User: The target is an Eae-like protein from Enterobacteriaceae.

Target sequence: MSEFNIEDLEAVIAQGREGSLAQMLALQLKSQIRKCEQMAADNEKAMYSLRQADAAVKLAHEKFSALAAENARLKQSKPSLKTMMSALDVFYVDEDVPESAMLAAYNILRGAVETPVTEAFLAEVRAQGVEMCSAEIQKQTWDEREGDGMVAAIDAMEIYAAQLRKGVQS

Starting binder: SSDEGLTLEQREQKFANMNIFMLEEQIALLARYQRELEEAGGEDPDIKRKIRNSERHIPFHQQLIGYILN

Modelled complex:
Amino acid sequence: MSEFNIEDLEAVIAQGREGSLAQMLALQLKSQIRKCEQMAADNEKAMYSLRQADAAVKLAHEKFSALAAENARLKQSKPSLKTMMSALDVFYVDEDVPESAMLAAYNILRGAVETPVTEAFLAEVRAQGVEMCSAEIQKQTWDEREGDGMVAAIDAMEIYAAQLRKGVQS
Amino acid sequence: SSDEGLTLEQREQKFANMNIFMLEEQIALLARYQRELEEAGGEDPDIKRKIRNSERHIPFHQQLIGYILN
Repeated sequence: MSEFNIEDLEAVIAQGREGSLAQMLALQLKSQIRKCEQMAADNEKAMYSLRQADAAVKLAHEKFSALAAENARLKQSKPSLKTMMSALDVFYVDEDVPESAMLAAYNILRGAVETPVTEAFLAEVRAQGVEMCSAEIQKQTWDEREGDGMVAAIDAMEIYAAQLRKGVQS
Repeated sequence: SSDEGLTLEQREQKFANMNIFMLEEQIALLARYQRELEEAGGEDPDIKRKIRNSERHIPFHQQLIGYILN
């Protein structure tokens, strides 16, 4: 038994008498076939959207699982209650949860991957490097006409070195 | 701790309960904001920002709860 298709039904409609039973049945069947085709297209679109959403969820789960495994490998004792409360306060410093607050809170929980001694040491090394550059520039003799940009650079460098020691860049 | 009448375990459970409540609130907010975004045609920056915020809260609260109940 062959299948009906839209083209065959259109031929019956075109050749049939207006208002005939055959023409009316062909029109009704064509309408039902088009409904089925639309439903199939809608279902394919829905299935595609679901597959895209499922892939996104799986990727998010893989990233979360990888982060959890890394934390376990860096293994530290369970954070104290005080540490957990501090992380929560930092996370909630801004209602929009900026990335900096989020990262700071997670660093607190990791048993402070904050290395305050190491960070202070690096900040001092950077500040000293900037001051050495400023001092080298100052050894050069500059008259006022040629040295105006150099004086501004020295002042900016000294300001920046002070900022590095205060930890504004960290 | 200086909390009268509360042991460390009781304070930890209270903190976990607070985080469970906050987690449930964020899950409910996320679902609501997703519906509101669809109703707005998918292009409302304020609603998208709120969705992002809820999505950042959820795993953080899950981790705090996990430290105490695991």

Advisor: All structures and effects of swaps discussed here are computed predictions, not measurements.

User: Can I order F15H without worrying about losing binding?

Advisor: No, predicted binding drops sharply. Phe15, on the binder's first helix, rests against the target's Leu81, Met84, Met85 and Leu88. With histidine, no reliable bound arrangement emerges. A smaller, polar ring probably suits this oily patch poorly.

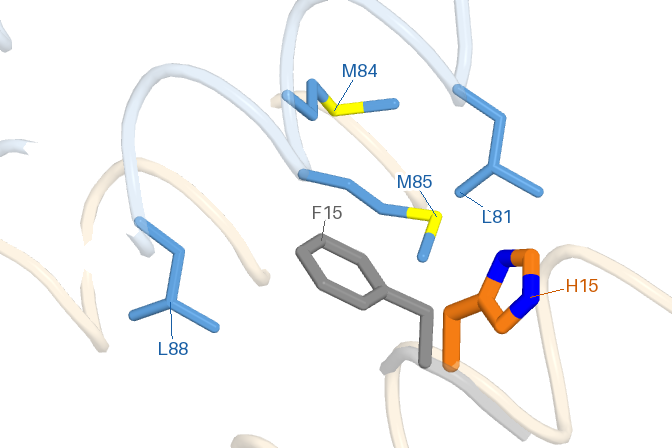
F15H overlaid on the parent's pose near target Leu81, Met84, Met85 and Leu88, with the old side chain gray, the new one orange and target residues blue. In every panel, a dashed line is a polar contact in that particular model; the text counts only contacts that most of the models share.

User: In which direction does Q63L+G66S push binding?

Advisor: Upward, by prediction. On the binder's second helix, Gln63 touches only target Tyr106, whereas Leu63 also reaches Asn71, Leu74 and Lys75. Ser66 meets Lys75, where glycine has no steady partner, and binder Tyr67 gains a hydrogen bond to the Leu74 backbone. Broader nonpolar packing may explain the gain, though neither swap can be credited alone. This variant becomes the parent sequence.

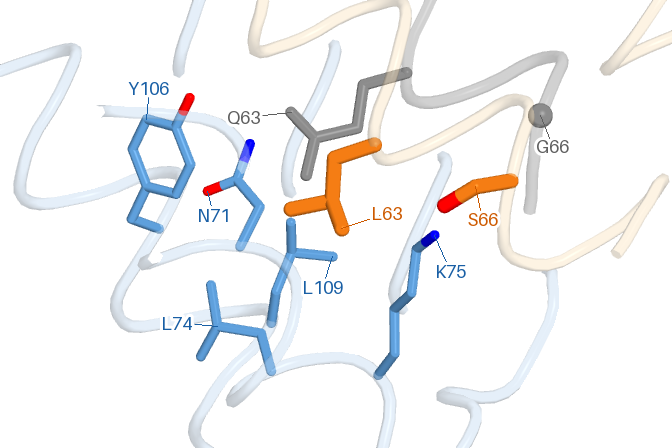
Q63L+G66S with target Asn71, Leu74, Lys75 and Tyr106.

User: How would L63I change the binder's engagement with the target?

Advisor: It weakens predicted engagement. Isoleucine keeps target Asn71 and Tyr106 and picks up target Leu67, but loses Leu74 and Lys75. Binder Ser66 also lets go of Lys75. Both side chains are equally large and oily, so shape probably matters: isoleucine branches closer to the backbone. Leu63 stays.

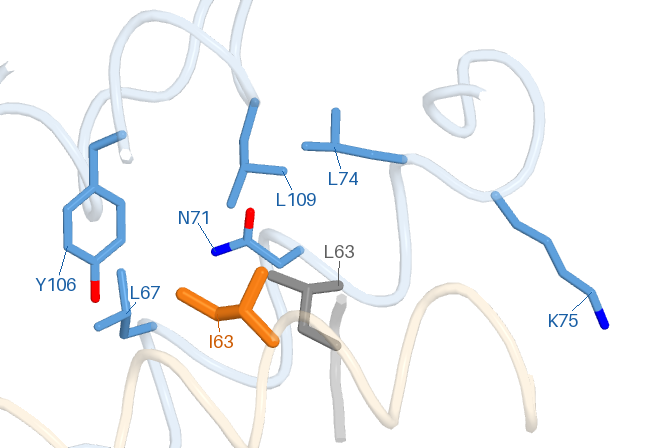
L63I with target Leu67, Asn71, Leu74, Lys75 and Tyr106.

User: Does the H61R+Y67R variant bind more tightly than the parent sequence?

Advisor: No, predicted binding is far weaker, with no dependable placement on the target. In the parent, binder His61 packs against and hydrogen-bonds to target Tyr92, while binder Tyr67 lies against Leu74, Lys75, Lys78, Pro79 and Met84. Arginine at 67 would put positive charge near two lysines, but either swap could be responsible.

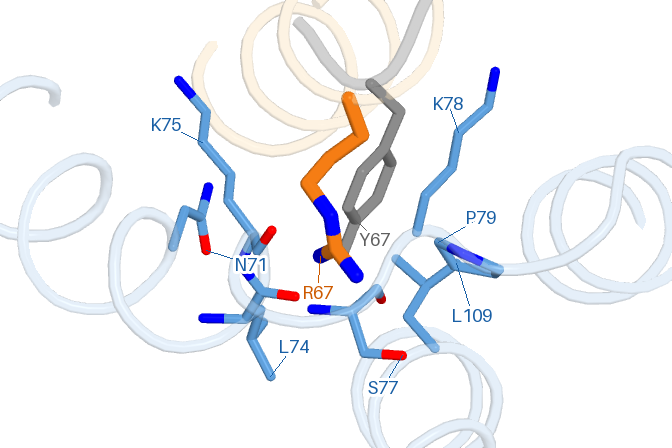
Y67R overlaid on the parent's pose near target Leu74, Lys75, Lys78 and Pro79.

User: Is H57R safe to order without losing binding?

Advisor: Yes, binding should improve. Binder His57 sits against target Phe91, Tyr92 and Val97, hydrogen-bonding to Tyr92. Arginine keeps all three neighbors and trades that bond for one to the Glu95 backbone. Its long stem and polar tip seem suited to an aromatic patch bordered by an acidic loop. Arg57 joins the parent sequence.

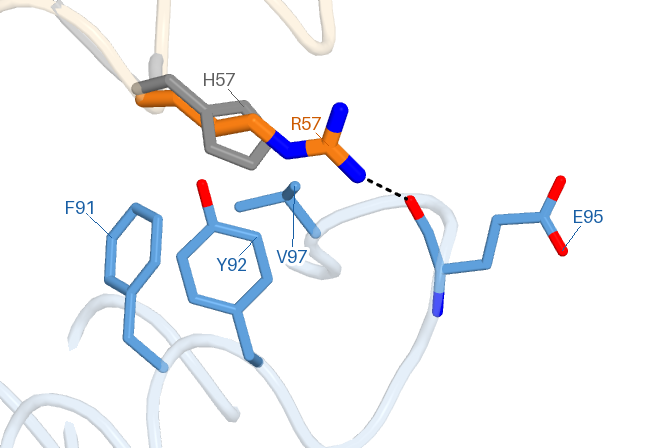
H57R with target Phe91, Tyr92, Glu95 and Val97, the old binder overlaid on the new pose.

User: Which way does F60Y push binding?

Advisor: Downward, in the prediction. Binder Phe60 nestles among target Ala87, Leu88, Phe91, Ala105 and Tyr106. Tyrosine retains only Phe91 and adds Leu109, which binder Leu64 loses. The extra hydroxyl probably fits badly in this nonpolar pocket and displaces the ring. Phe60 stays.

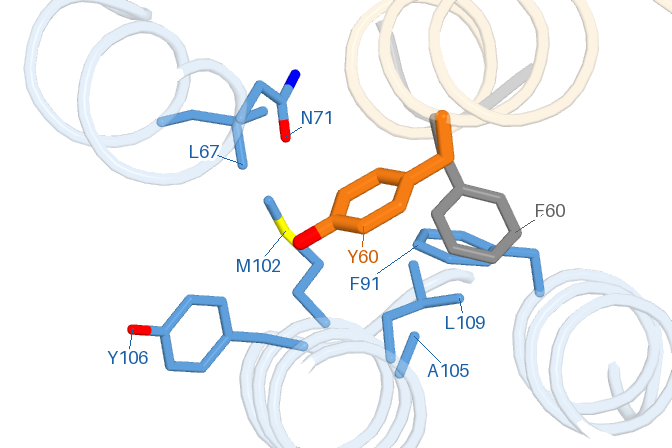
F60Y with target Phe91, Ala105, Tyr106 and Leu109.

User: What does L8V do to engagement?

Advisor: It leaves predicted engagement about the same. Leu8, early in the binder's first helix, touches target Leu81. The shorter valine has no steady contact, and the binder shifts position. That contact appears dispensable, but with no gain, the parent keeps Leu8.

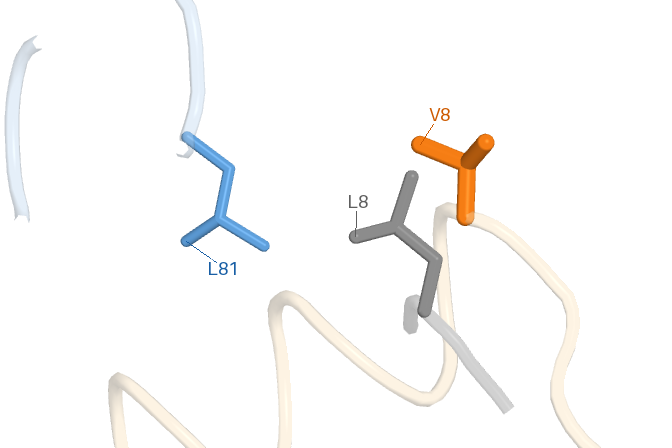
L8V with target Leu81.

User: Does R57K+P59E bind more tightly than the parent sequence?

Advisor: No, it is expected to bind more weakly. Lysine still lies against target Phe91, Tyr92 and Val97 but lacks arginine's bond to the Glu95 backbone. Binder Pro59 rests on target Val57, while glutamate only grazes Tyr106. Either loss could matter, and neither swap is kept.

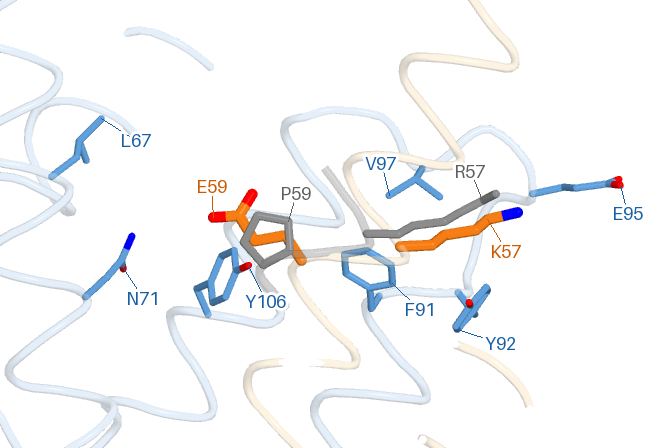
R57K+P59E with target Phe91, Tyr92, Glu95, Val97 and Tyr106.

User: Can I order E55K+Y67F without risking binding?

Advisor: Yes, binding should hold steady. Binder position 55 has no stable partner as either glutamate or lysine. Phe67 keeps target Pro79, Met84 and Leu109, while giving up tyrosine's contacts with Leu74 and Lys78, including the hydrogen bond. This suggests the ring matters more than its hydroxyl. The parent is unchanged.

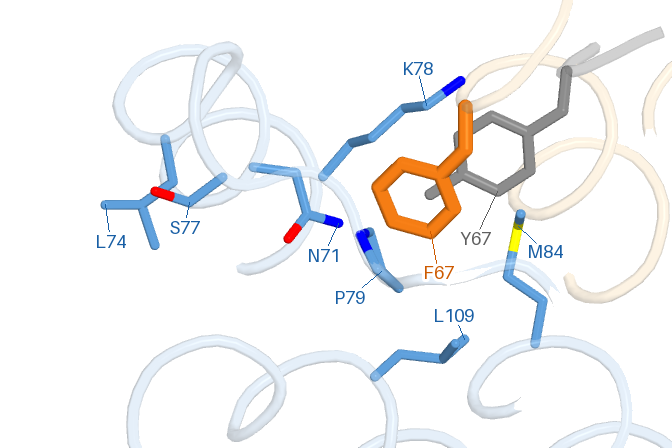
Y67F with target Leu74, Lys78, Pro79, Met84 and Leu109.

User: In which direction does F60S move binding?

Advisor: Steeply downward, with no credible complex predicted. Small, polar serine presumably leaves empty the space that Phe60 fills among target Ala87, Leu88, Phe91, Ala105 and Tyr106. Together with the tyrosine variant, this points to a pocket that needs bulk without polarity. Phe60 remains.

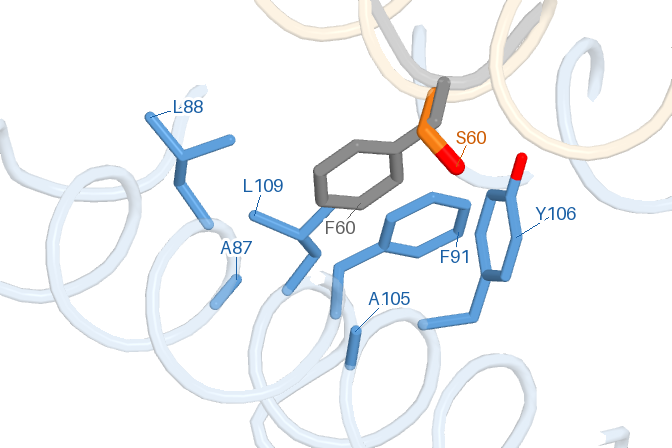
F60S overlaid on the parent's pose near target Ala87, Leu88, Phe91, Ala105 and Tyr106.

User: How would L23P+L30T change engagement?

Advisor: It greatly weakens predicted engagement. Binder Leu23 touches target Ser49 and Ala53, which proline does not, and position 30 has no steady contact either way. The binder shifts, its Leu8 and Glu12 leave target Leu81, and Glu12 loses its salt bridge to Lys78. Proline may distort the first helix, though threonine could also unsettle the fold. Both are dropped.

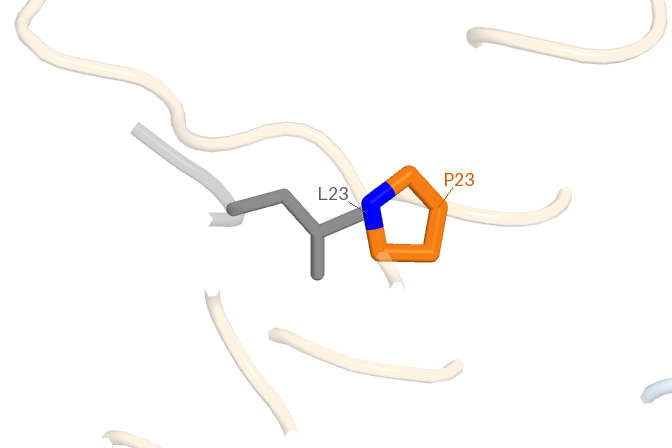
L23P, with the old binder overlaid on the new pose and no target residue near enough to draw.

User: Does Q62K bind more tightly than the parent sequence?

Advisor: No, predicted binding is essentially unchanged. Binder Gln62 only brushes target Leu50, Ala53 and Val57, and lysine makes no lasting contact. The position seems peripheral enough to accept a charge. Gln62 stays.

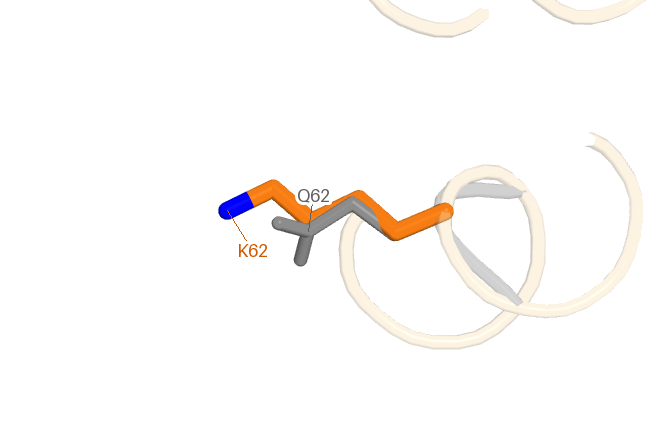
Q62K, with the old binder overlaid on the new pose and no target residue within drawing range.

User: Can I order R57F without worrying about binding?

Advisor: No, binding likely falls a long way. Phenylalanine touches the same target Phe91, Tyr92 and Val97 but cannot make arginine's bond to the Glu95 backbone. Histidine and arginine each form a hydrogen bond here, so packing alone seems insufficient, although the contacts don't fully explain so large a drop. Arg57 stays.

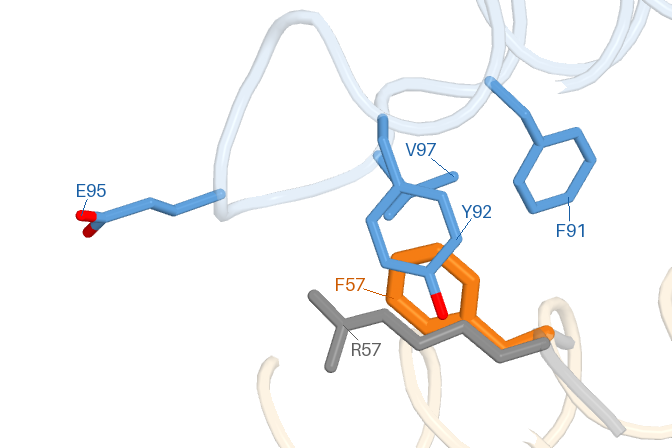
R57F with target Phe91, Tyr92, Glu95 and Val97.

User: Where does E55R push binding?

Advisor: Nowhere; predicted binding stays put. Neither glutamate nor arginine at this second-helix position holds on to the target, which probably explains why reversing the charge matters so little. The parent keeps Glu55.

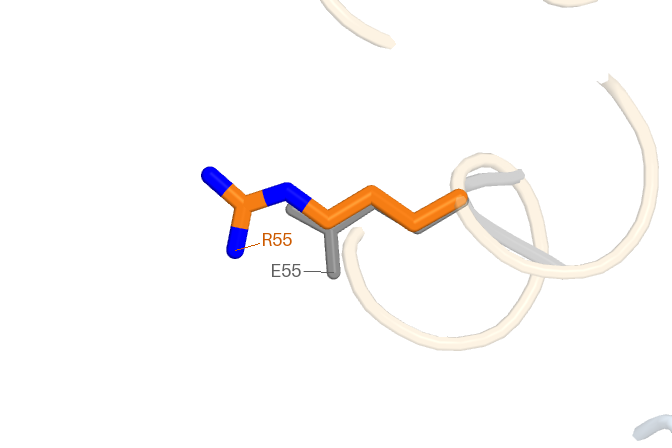
E55R, with the old binder overlaid on the new pose and no target residue close enough to show.

User: How would F15M+I58Y affect engagement?

Advisor: It weakens modelled engagement severely. Methionine keeps target Leu81 and Met85 but loses Phe15's contacts with Met84 and Leu88. Binder Ile58 lies against target Ala53 and Val57, whereas tyrosine finds no steady partner. A flexible chain may cover less than the ring at 15, and tyrosine may be too bulky at 58. Their effects can't be separated, and neither is kept.

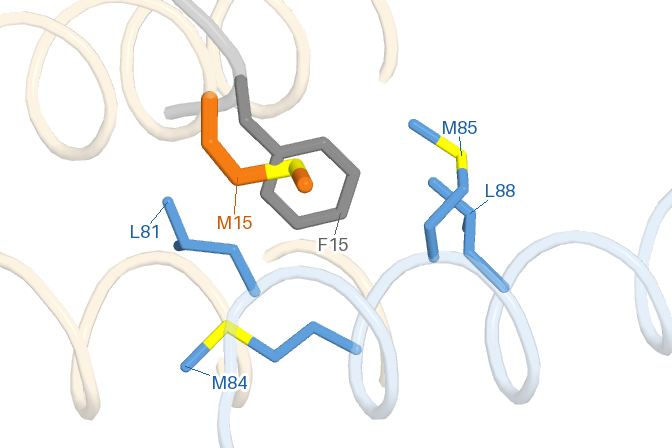
F15M with target Leu81, Met84, Met85 and Leu88.

User: Does L23A bind more tightly than the parent sequence?

Advisor: No, computed binding is about equal. Alanine gives up Leu23's contacts with target Ser49 and Ala53, so these appear to contribute little. The L23P+L30T result therefore probably reflects something beyond their loss, such as a disturbed helix. Leu23 stays.

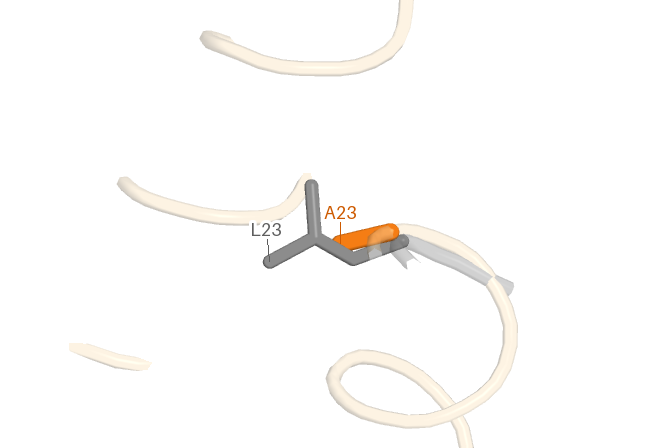
L23A, with the old binder overlaid on the new pose and no target residue near enough to draw.

User: Can I order L23M without losing binding?

Advisor: Yes, binding should hold steady. Methionine also makes no stable contact with target Ser49 or Ala53. Like alanine, it sits comfortably in helices, which may be what this position mainly needs. The parent is unchanged.

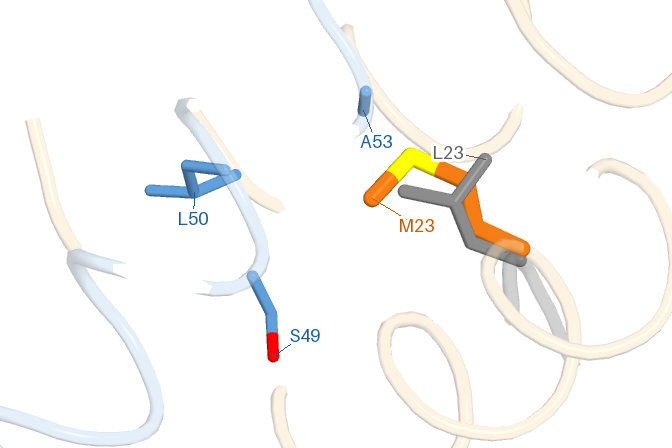
L23M with target Ser49, Leu50 and Ala53.

User: Which design comes out best overall?

Advisor: The one carrying H57R+Q63L+G66S, which has a confidently modelled interface and is predicted to bind far better than the starting binder.

Its sequence: SSDEGLTLEQREQKFANMNIFMLEEQIALLARYQRELEEAGGEDPDIKRKIRNSERRIPFHQLLISYILN

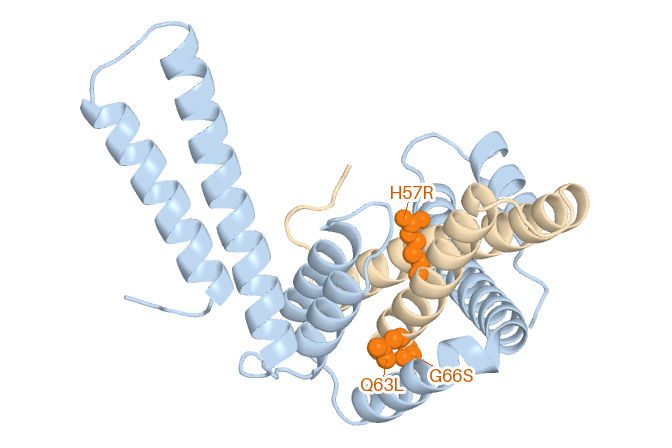
The whole final complex, with the target pale blue, the binder pale orange and the side chains changed by H57R+Q63L+G66S as orange spheres.

User: What does this target want from a binder?

Advisor: The predictions favor phenylalanine at binder positions 15 and 60, the first against the target's Leu81, Met84, Met85 and Leu88, the second in the pocket around Phe91 and Tyr106. They favor arginine at 57, where it both packs and reaches the Glu95 backbone, and leucine over isoleucine at 63, here accompanied by Ser66. Either tyrosine or phenylalanine serves at 67.

Binder Arg49, Arg52, Asn53 and Arg56 make polar contacts with the target's Asp96 and Val97, and Leu64 and Ile68 cover Met84, though none of these is varied. Positions 8, 23, 55 and 62 tolerate some change without predicted gain.

The predictions argue against histidine at 15, tyrosine or serine at 60, and phenylalanine at 57. They also disfavor H61R+Y67R, R57K+P59E, F15M+I58Y and L23P+L30T as pairs, so be wary of adding charge at packed positions, reshaping close-fitting nonpolar side chains or putting proline in the first helix.